# An antibody Fv against a PemK/MazF family toxin

Target, an archaeal type II toxin-antitoxin system PemK/MazF family toxin: MIIMSKPKFVEGDIVYCHLPKKEKAEFMENKLSLLLIKRSYGNFNVCRITKKLWKGVLTFKITNEDLEEGKLKAIPSYVVLEDIFTVNERRFSKRKKGKLKENVLDKIKEEIRKSIV

Starting antibody Fv: VH: QVQLVQSGAEVKKPGASVKVSCKASGYSFSDDDYHWVRQAPGQGLEWIGKIDAEDDDKHFNQKFEDRATLTVDRSTSTVYMELSSLRSEDTAVYYCAKEYEDALKYWGQGTTVTVSS VL: DIQMTQSPSSLSASVGDRVTITCRTSGNVDDDLAWYQQKPGKAPKLLIYNADTLADAVPSRFSGSGSGTDYTLTISSLQPEDFATYYCQHSKDPPWTFGGGTKVEIK

Folding the sequences together gives this model.
């Protein structure tokens, strides 16, 4: 009998992780983050989720209606689309805090794609 | 390694104010909220309030809201709690703590404040 | 505000005993619950967060369980160094209130 392990983290999951600061050899500790795209070797492209709407920053507004699992403490929250990080899953919180509905994740990916082209 | 080092013990008269400092060292001073918790002699832990070191957003226990002031000096990585109109029942050990994954993981050593006539 | 009712307020137990401490909340805290250990003259130490997640360097004899409004800290085999006071705390919404504490004494 082959036992197939389930991946611990998938795209759309919301976790805490440390994010590198721009222009510094420091980390933003314990930031709420959306797992956007799974990459090689357990890496993910992630976006920060913030409770504040920053003027002039491309964001995507989310509420608890956009979640498949879990709850946001700040409603609304904003996915920051302009800052995309690469983070290894070893640096994620042990327990995920939520998961976006697949269609919401798809909308976020499309908004990022539009901003490039 | 995150470390929180608090200012030394204080002795105050009723009606005075006290300002306790909490200097953070290690990674990520601005990443999370800093909390203040007190413990009167022989008593349990009492949550005073918190401040977001990034944007100065604050929340207080209603009991302290009119007397407590929380501030941040980002240039020195220091958080301050000021308690005014001191009474004898404010005699306690005052702790600062740094939030991690919705819990208080890092704690200062405590500052004893004694209010006596 | 969410109130925290912790029980018992104190207990005596022998080395090797299984110890169970409960924390009841006045409203649903959605597993945003932490447990702390405090020894006399020391700052509290985080044991459990997110209801059931063991903090770094905490012995595996400590475990957390529960959901909604009922949460439990369990020490599977009490050790002499576990003599301390234990506190629960919710982090659902400010204020982040603590339970009243449970003093664990060695018989």

The site includes target Tyr16, a stretch from Phe27 to Lys31, and many basic residues, among them Arg48, Lys51, Lys73, Arg95 and Lys97. Binder residues carry H: for heavy chain or L: for light chain, while target residues have no prefix. Numbering is sequential along each chain.

All structures here are modeled, so every effect on binding is a prediction rather than a measurement. Each trial is compared with the parent sequence, the best design up to that point.

## The CDR-H3 loop

In trial 1, H:p.Tyr100Gly presumably makes the binder inferior to the parent sequence. The tyrosine packs against target Glu29 and Asn30, whereas the glycine variant cannot be placed reliably on the target. Losing the ring may both remove contact surface and loosen the loop. The tyrosine stays.

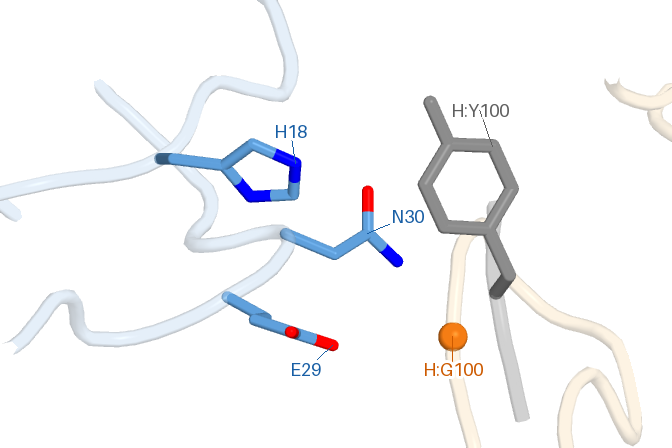
H:p.Tyr100Gly beside target His18, Glu29 and Asn30, with the old side chain gray, the new one orange and target residues blue. Dashes in these pictures mark polar contacts in a single prediction; the discussion ignores those that don't recur across predictions.

Trial 2 considers H:p.Asp102Thr, which is predicted to worsen binding greatly. The aspartate packs against and hydrogen-bonds to target Tyr16 while forming salt bridges with Lys73 and Lys97. With threonine, no dependable binding pose emerges, plausibly because a neutral side chain cannot balance two lysines. The change is dropped.

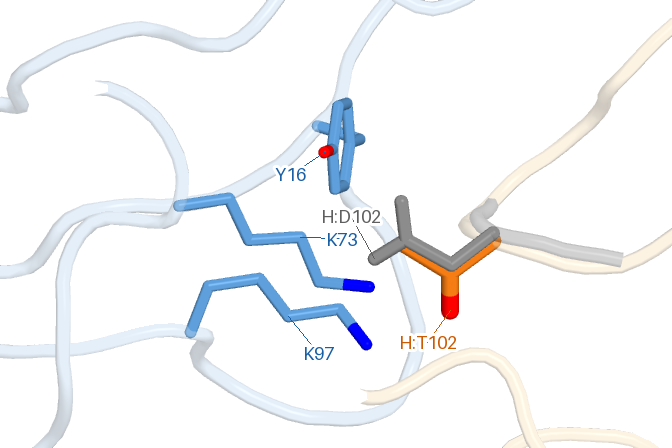
H:p.Asp102Thr with target Tyr16, Lys73 and Lys97.

## CDR-H1 and CDR-L2

Trial 3, H:p.Asp31Glu, is computed to be roughly neutral for binding. Both acids pack against target Met28 and Lys31 and make a backbone hydrogen bond to Lys31. The longer glutamate also forms a salt bridge with Arg48, but the one between L:Asp30 and Lys71 disappears. Gain and loss may cancel, and the aspartate is retained.

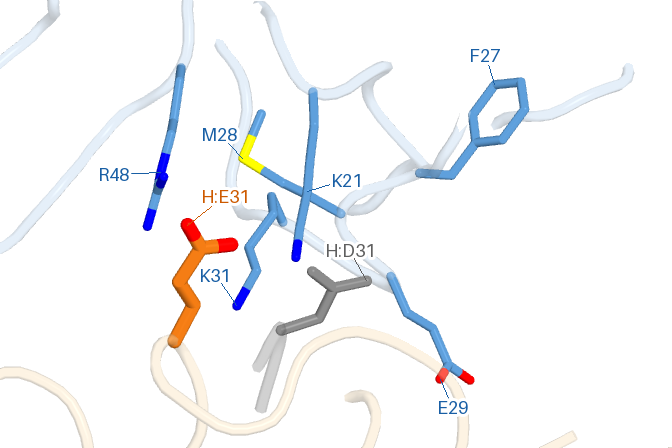
H:p.Asp31Glu with target Lys21, Phe27, Met28, Glu29, Lys31 and Arg48.

In trial 4, the L:p.Asp52Gln variant is expected to bind much as the parent sequence does. A salt bridge with target Arg95 gives way to a glancing contact. That ion pair apparently contributes little, as is common where water competes for both charges. The parent sequence stands.

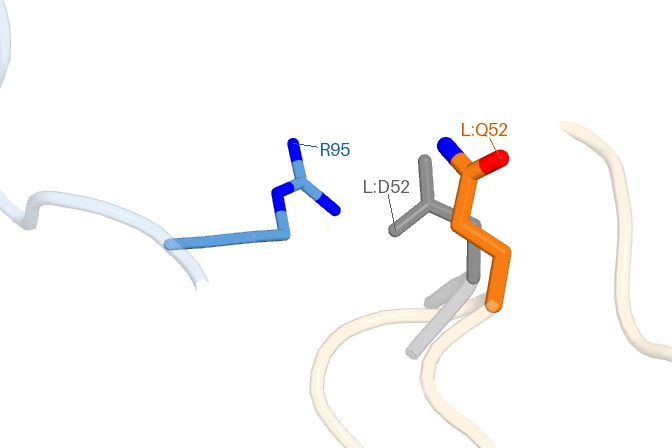
L:p.Asp52Gln with target Arg95.

## The heavy chain around target Glu29 and Asn30

For H:p.Tyr100Phe, trial 5, the modeled interface is likely better than that of the parent sequence. Phenylalanine keeps the packing against target Glu29 and Asn30, so the hydroxyl seems dispensable. H:Asp32 also no longer sits close to the like-charged Glu29, which may ease repulsion. This variant becomes the parent sequence.

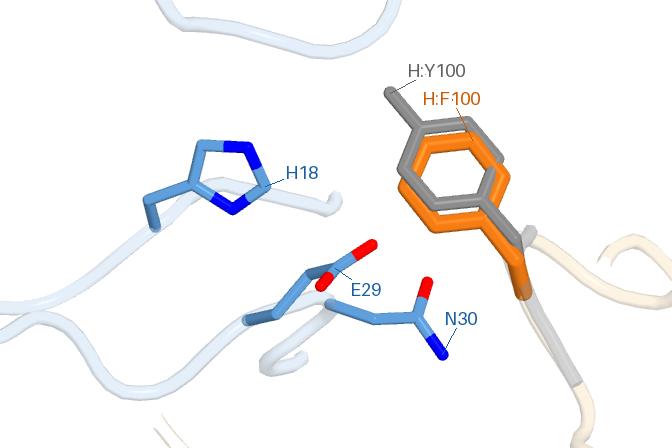
H:p.Tyr100Phe with target His18, Glu29 and Asn30.

In trial 6, H:p.Asp33Lys presumably yields a binder superior to the parent sequence. Old and new side chains alike only graze target Lys51, so direct contacts do not explain the result. Elsewhere in CDR-H1, H:Ser28 gains a hydrogen bond to Lys21 and H:Asp31 packs against Met28, although H:Asp32 again approaches Glu29. The benefit may come from a resettling of the loop, and the lysine is carried forward.

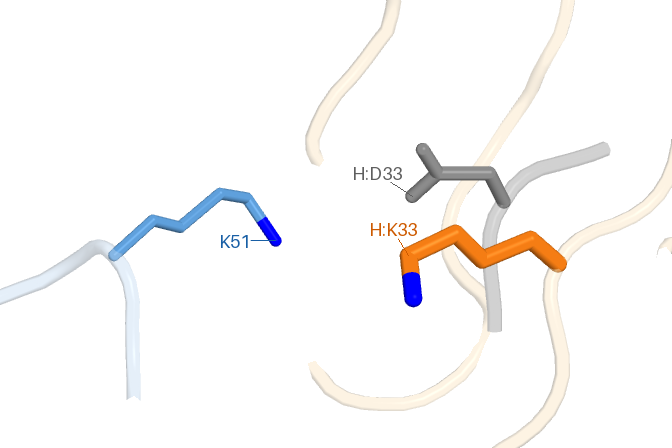
H:p.Asp33Lys with target Lys51.

Trial 7 takes up H:p.Phe100Gly, which tends to weaken predicted binding. By now the ring only brushes target His18 and Asn30, and glycine keeps just a slight touch on Asn30. L:Lys92 even ceases to crowd the like-charged Lys71. The contacts thus explain little, but together with trial 1 the result suggests that a ring here supports the shape of CDR-H3. Phenylalanine stays.

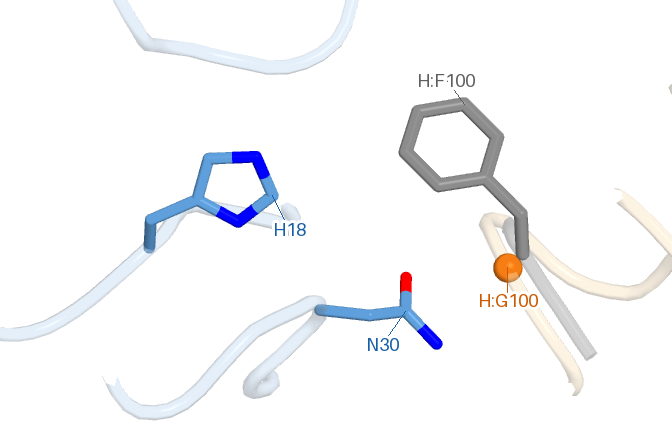
H:p.Phe100Gly with target His18 and Asn30.

## CDR-L1 and the other flanking loops

The computed verdict on trial 8, L:p.Asp32Phe, is about neutral for binding. This CDR-L1 position trades salt bridges with target Lys73 and Lys97 for packing against Lys73. A lysine's long hydrocarbon stem can lie against a ring, which may compensate for the lost charge. In CDR-H2, H:Asp55 switches its salt bridge from Lys51 to Lys52, while H:Asp52 loses its bridge to Lys51 and H:Asp57 its packing there. The parent sequence is unchanged.

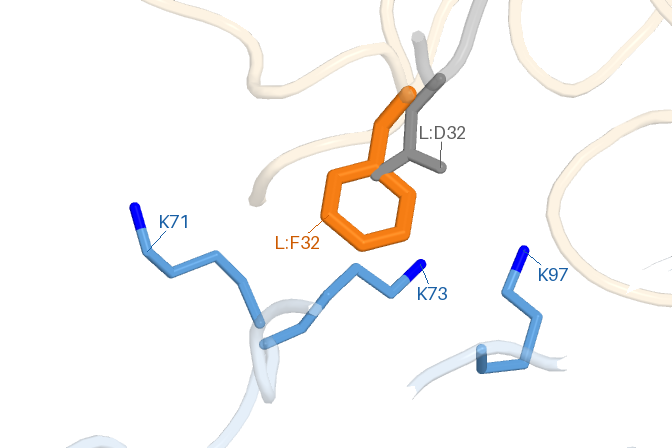
L:p.Asp32Phe with target Lys71, Lys73 and Lys97.

The trial 9 variant, H:p.Tyr27Pro + H:p.Ala53Leu + L:p.Asp32Phe + L:p.Asp52Leu, is predicted to bind better. L:Phe32 again gives up two salt bridges, but now packs against both target Lys71 and Lys73. H:Pro27 only skims Glu29, where the tyrosine packed, and L:Leu52 only skims Arg95, where the aspartate formed a salt bridge. H:53 makes no lasting target contact as either residue.

Around them, H:Ser28 gains packing on Glu29, H:Asp31 a salt bridge with Lys21, and L:Thr53 a hydrogen bond to Arg95. Lost are the H:Ser28 bond to Lys21, the H:Asp31 packing on Lys31 and the L:Asp30 bridge to Lys71. No single change can take the credit, particularly as L:Phe32 alone is neutral. All four enter the parent sequence.

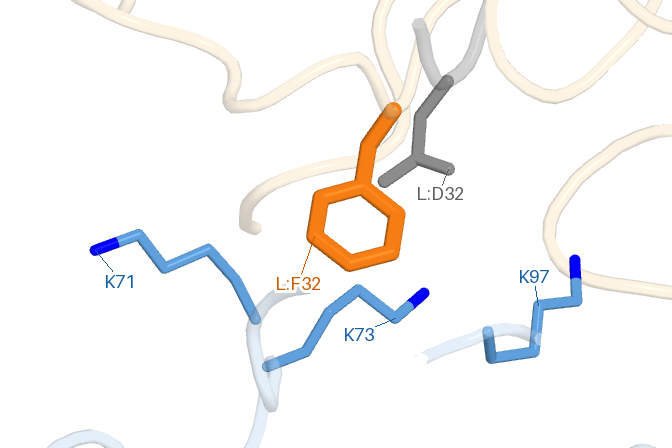
L:p.Asp32Phe, one of the trial 9 changes, with target Lys71, Lys73 and Lys97.

With H:p.Ser28Gly, trial 10, predicted binding is likely about equal to that of the parent sequence. Serine hydrogen-bonds to the backbone of target Phe27 and packs against Glu29, while glycine holds no persistent contact. These interactions appear to be minor, but serine is kept.

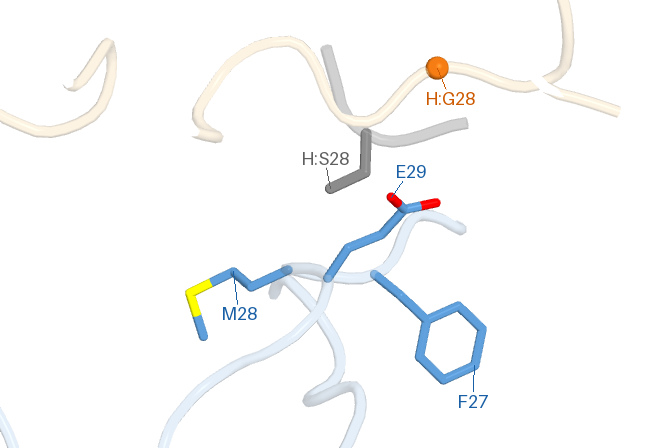
H:p.Ser28Gly with target Phe27, Met28 and Glu29.

## Charged contacts across the site

In trial 11, H:p.Asp31Gly + H:p.Asp52Phe + H:p.Lys98Gly + H:p.Phe100Trp presumably leaves the binder far inferior to the parent sequence. No convincing complex is modeled. The changes remove three salt bridges: H:Asp31 with target Lys21, H:Asp52 with Lys51, and H:Lys98 with Glu29. They also strip the side chain that packs on Met28 and enlarge a ring that only grazed Asn30. The combined loss of charge pairing is a plausible cause, though no change is isolated. None is kept.

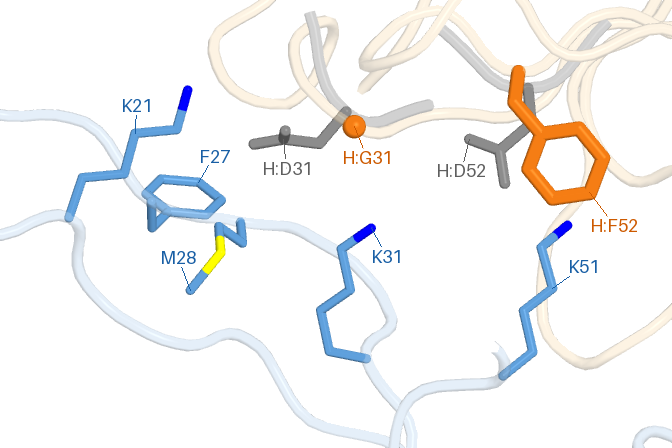
H:p.Asp31Gly and H:p.Asp52Phe, laid onto the parent sequence's pose, with target Lys21, Phe27, Met28, Lys31 and Lys51.

Trial 12 considers H:p.Ser30Asp + H:p.Asp52Ser + H:p.Asp102Tyr + L:p.Asp56Ala, which is expected to worsen binding sharply. In the parent sequence, H:Ser30 hydrogen-bonds to target Lys21, H:Asp52 pairs with Lys51, L:Asp56 pairs with Lys94, and H:Asp102 engages Tyr16, Lys73 and Lys97. The variant has no reliable placement. Trial 2 suggests that losing H:Asp102 could be enough, although the other changes may contribute. The set is discarded.

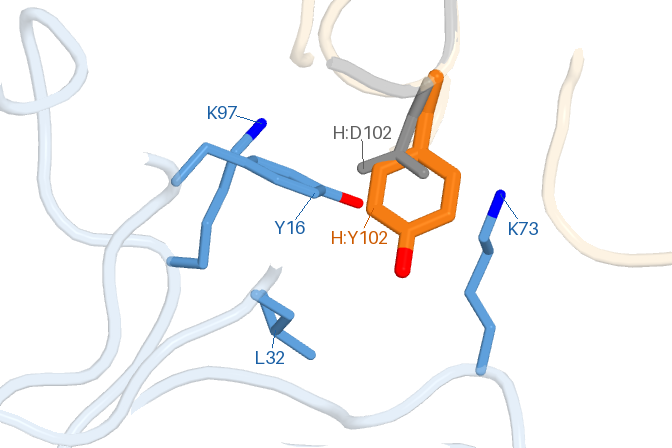
H:p.Asp102Tyr, laid onto the parent sequence's pose, with target Tyr16, Leu32, Lys73 and Lys97.

## Around target Lys73, Lys94 and Lys97

Trial 13, L:p.Leu54Gln, is computed to be essentially neutral for binding. This CDR-L2 residue hydrogen-bonds to target Lys94 through its backbone both before and after, which probably explains the tolerance. H:Phe100 gains packing against Asn30 without evident benefit. Leucine remains.

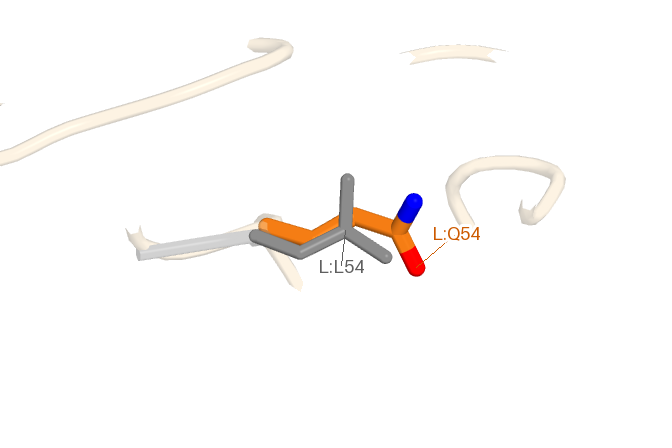
L:p.Leu54Gln, with no target residue near enough to be drawn.

In trial 14, the L:p.Phe32Gln variant is predicted to bind worse. Glutamine packs against and hydrogen-bonds to target Lys73, but loses the ring's contact with Lys71. The L:Thr53 hydrogen bond to Arg95 also goes. Since aspartate and phenylalanine perform alike in trial 8, this position may need either a negative charge or a broad ring, and glutamine offers neither. Phenylalanine is retained.

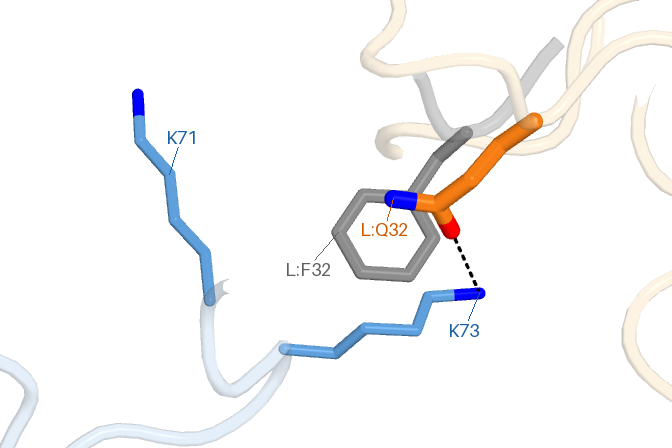
L:p.Phe32Gln with target Lys71 and Lys73.

For H:p.Asp102Asn, trial 15, modeled binding is likely far worse than that of the parent sequence. Asparagine nearly matches aspartate in size and can still form hydrogen bonds, yet the model finds no trustworthy arrangement to replace the contacts with target Tyr16, Lys73 and Lys97. This points to the negative charge as the feature that matters. The aspartate stays.

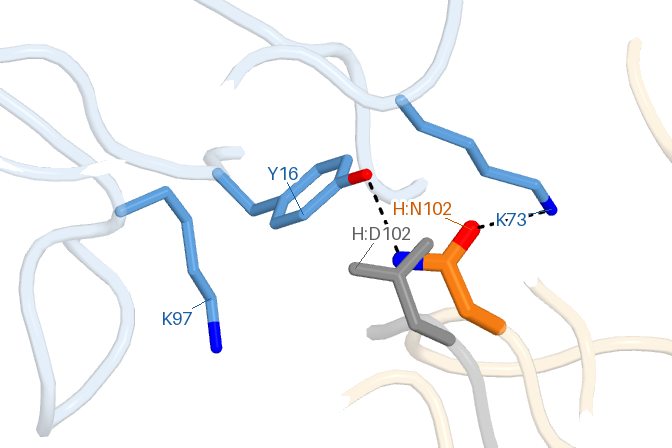
H:p.Asp102Asn with target Tyr16, Lys73 and Lys97.

## What this target wants from a binder

The best design is the trial 9 variant, carrying H:p.Tyr27Pro + H:p.Asp33Lys + H:p.Ala53Leu + H:p.Tyr100Phe + L:p.Asp32Phe + L:p.Asp52Leu. It is predicted to bind far better than the starting Fv, with moderate confidence in the modeled interface.

Final sequence: VH: QVQLVQSGAEVKKPGASVKVSCKASGPSFSDDKYHWVRQAPGQGLEWIGKIDLEDDDKHFNQKFEDRATLTVDRSTSTVYMELSSLRSEDTAVYYCAKEFEDALKYWGQGTTVTVSS VL: DIQMTQSPSSLSASVGDRVTITCRTSGNVDDFLAWYQQKPGKAPKLLIYNALTLADAVPSRFSGSGSGTDYTLTISSLQPEDFATYYCQHSKDPPWTFGGGTKVEIK

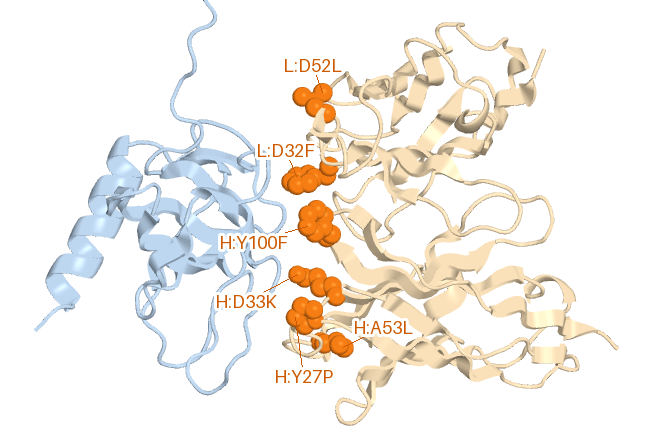
The final complex, with the target pale blue, the binder pale orange and side chains that differ from the start as orange spheres.

Above all, the predictions favor aspartate at H:102, where it meets target Tyr16, Lys73 and Lys97. They favor a ring at H:100, phenylalanine over tyrosine, and lysine over aspartate at H:33, apparently for indirect reasons. At L:32, phenylalanine against Lys71 and Lys73 suits the final design, while aspartate serves about as well in an earlier one.

The final model also pairs H:Asp31, H:Asp52, H:Glu54, H:Asp55, H:Asp57, H:Glu101 and L:Asp56 with the target's basic residues, and H:Lys98 with Glu29, though the individual worth of these pairs is untested. H:28, L:52 and L:54 tolerate the changes tried, and H:31 accepts either acid. The predictions argue against a neutral residue at H:102, glycine at H:100, glutamine at L:32, and removing several heavy-chain salt bridges at once.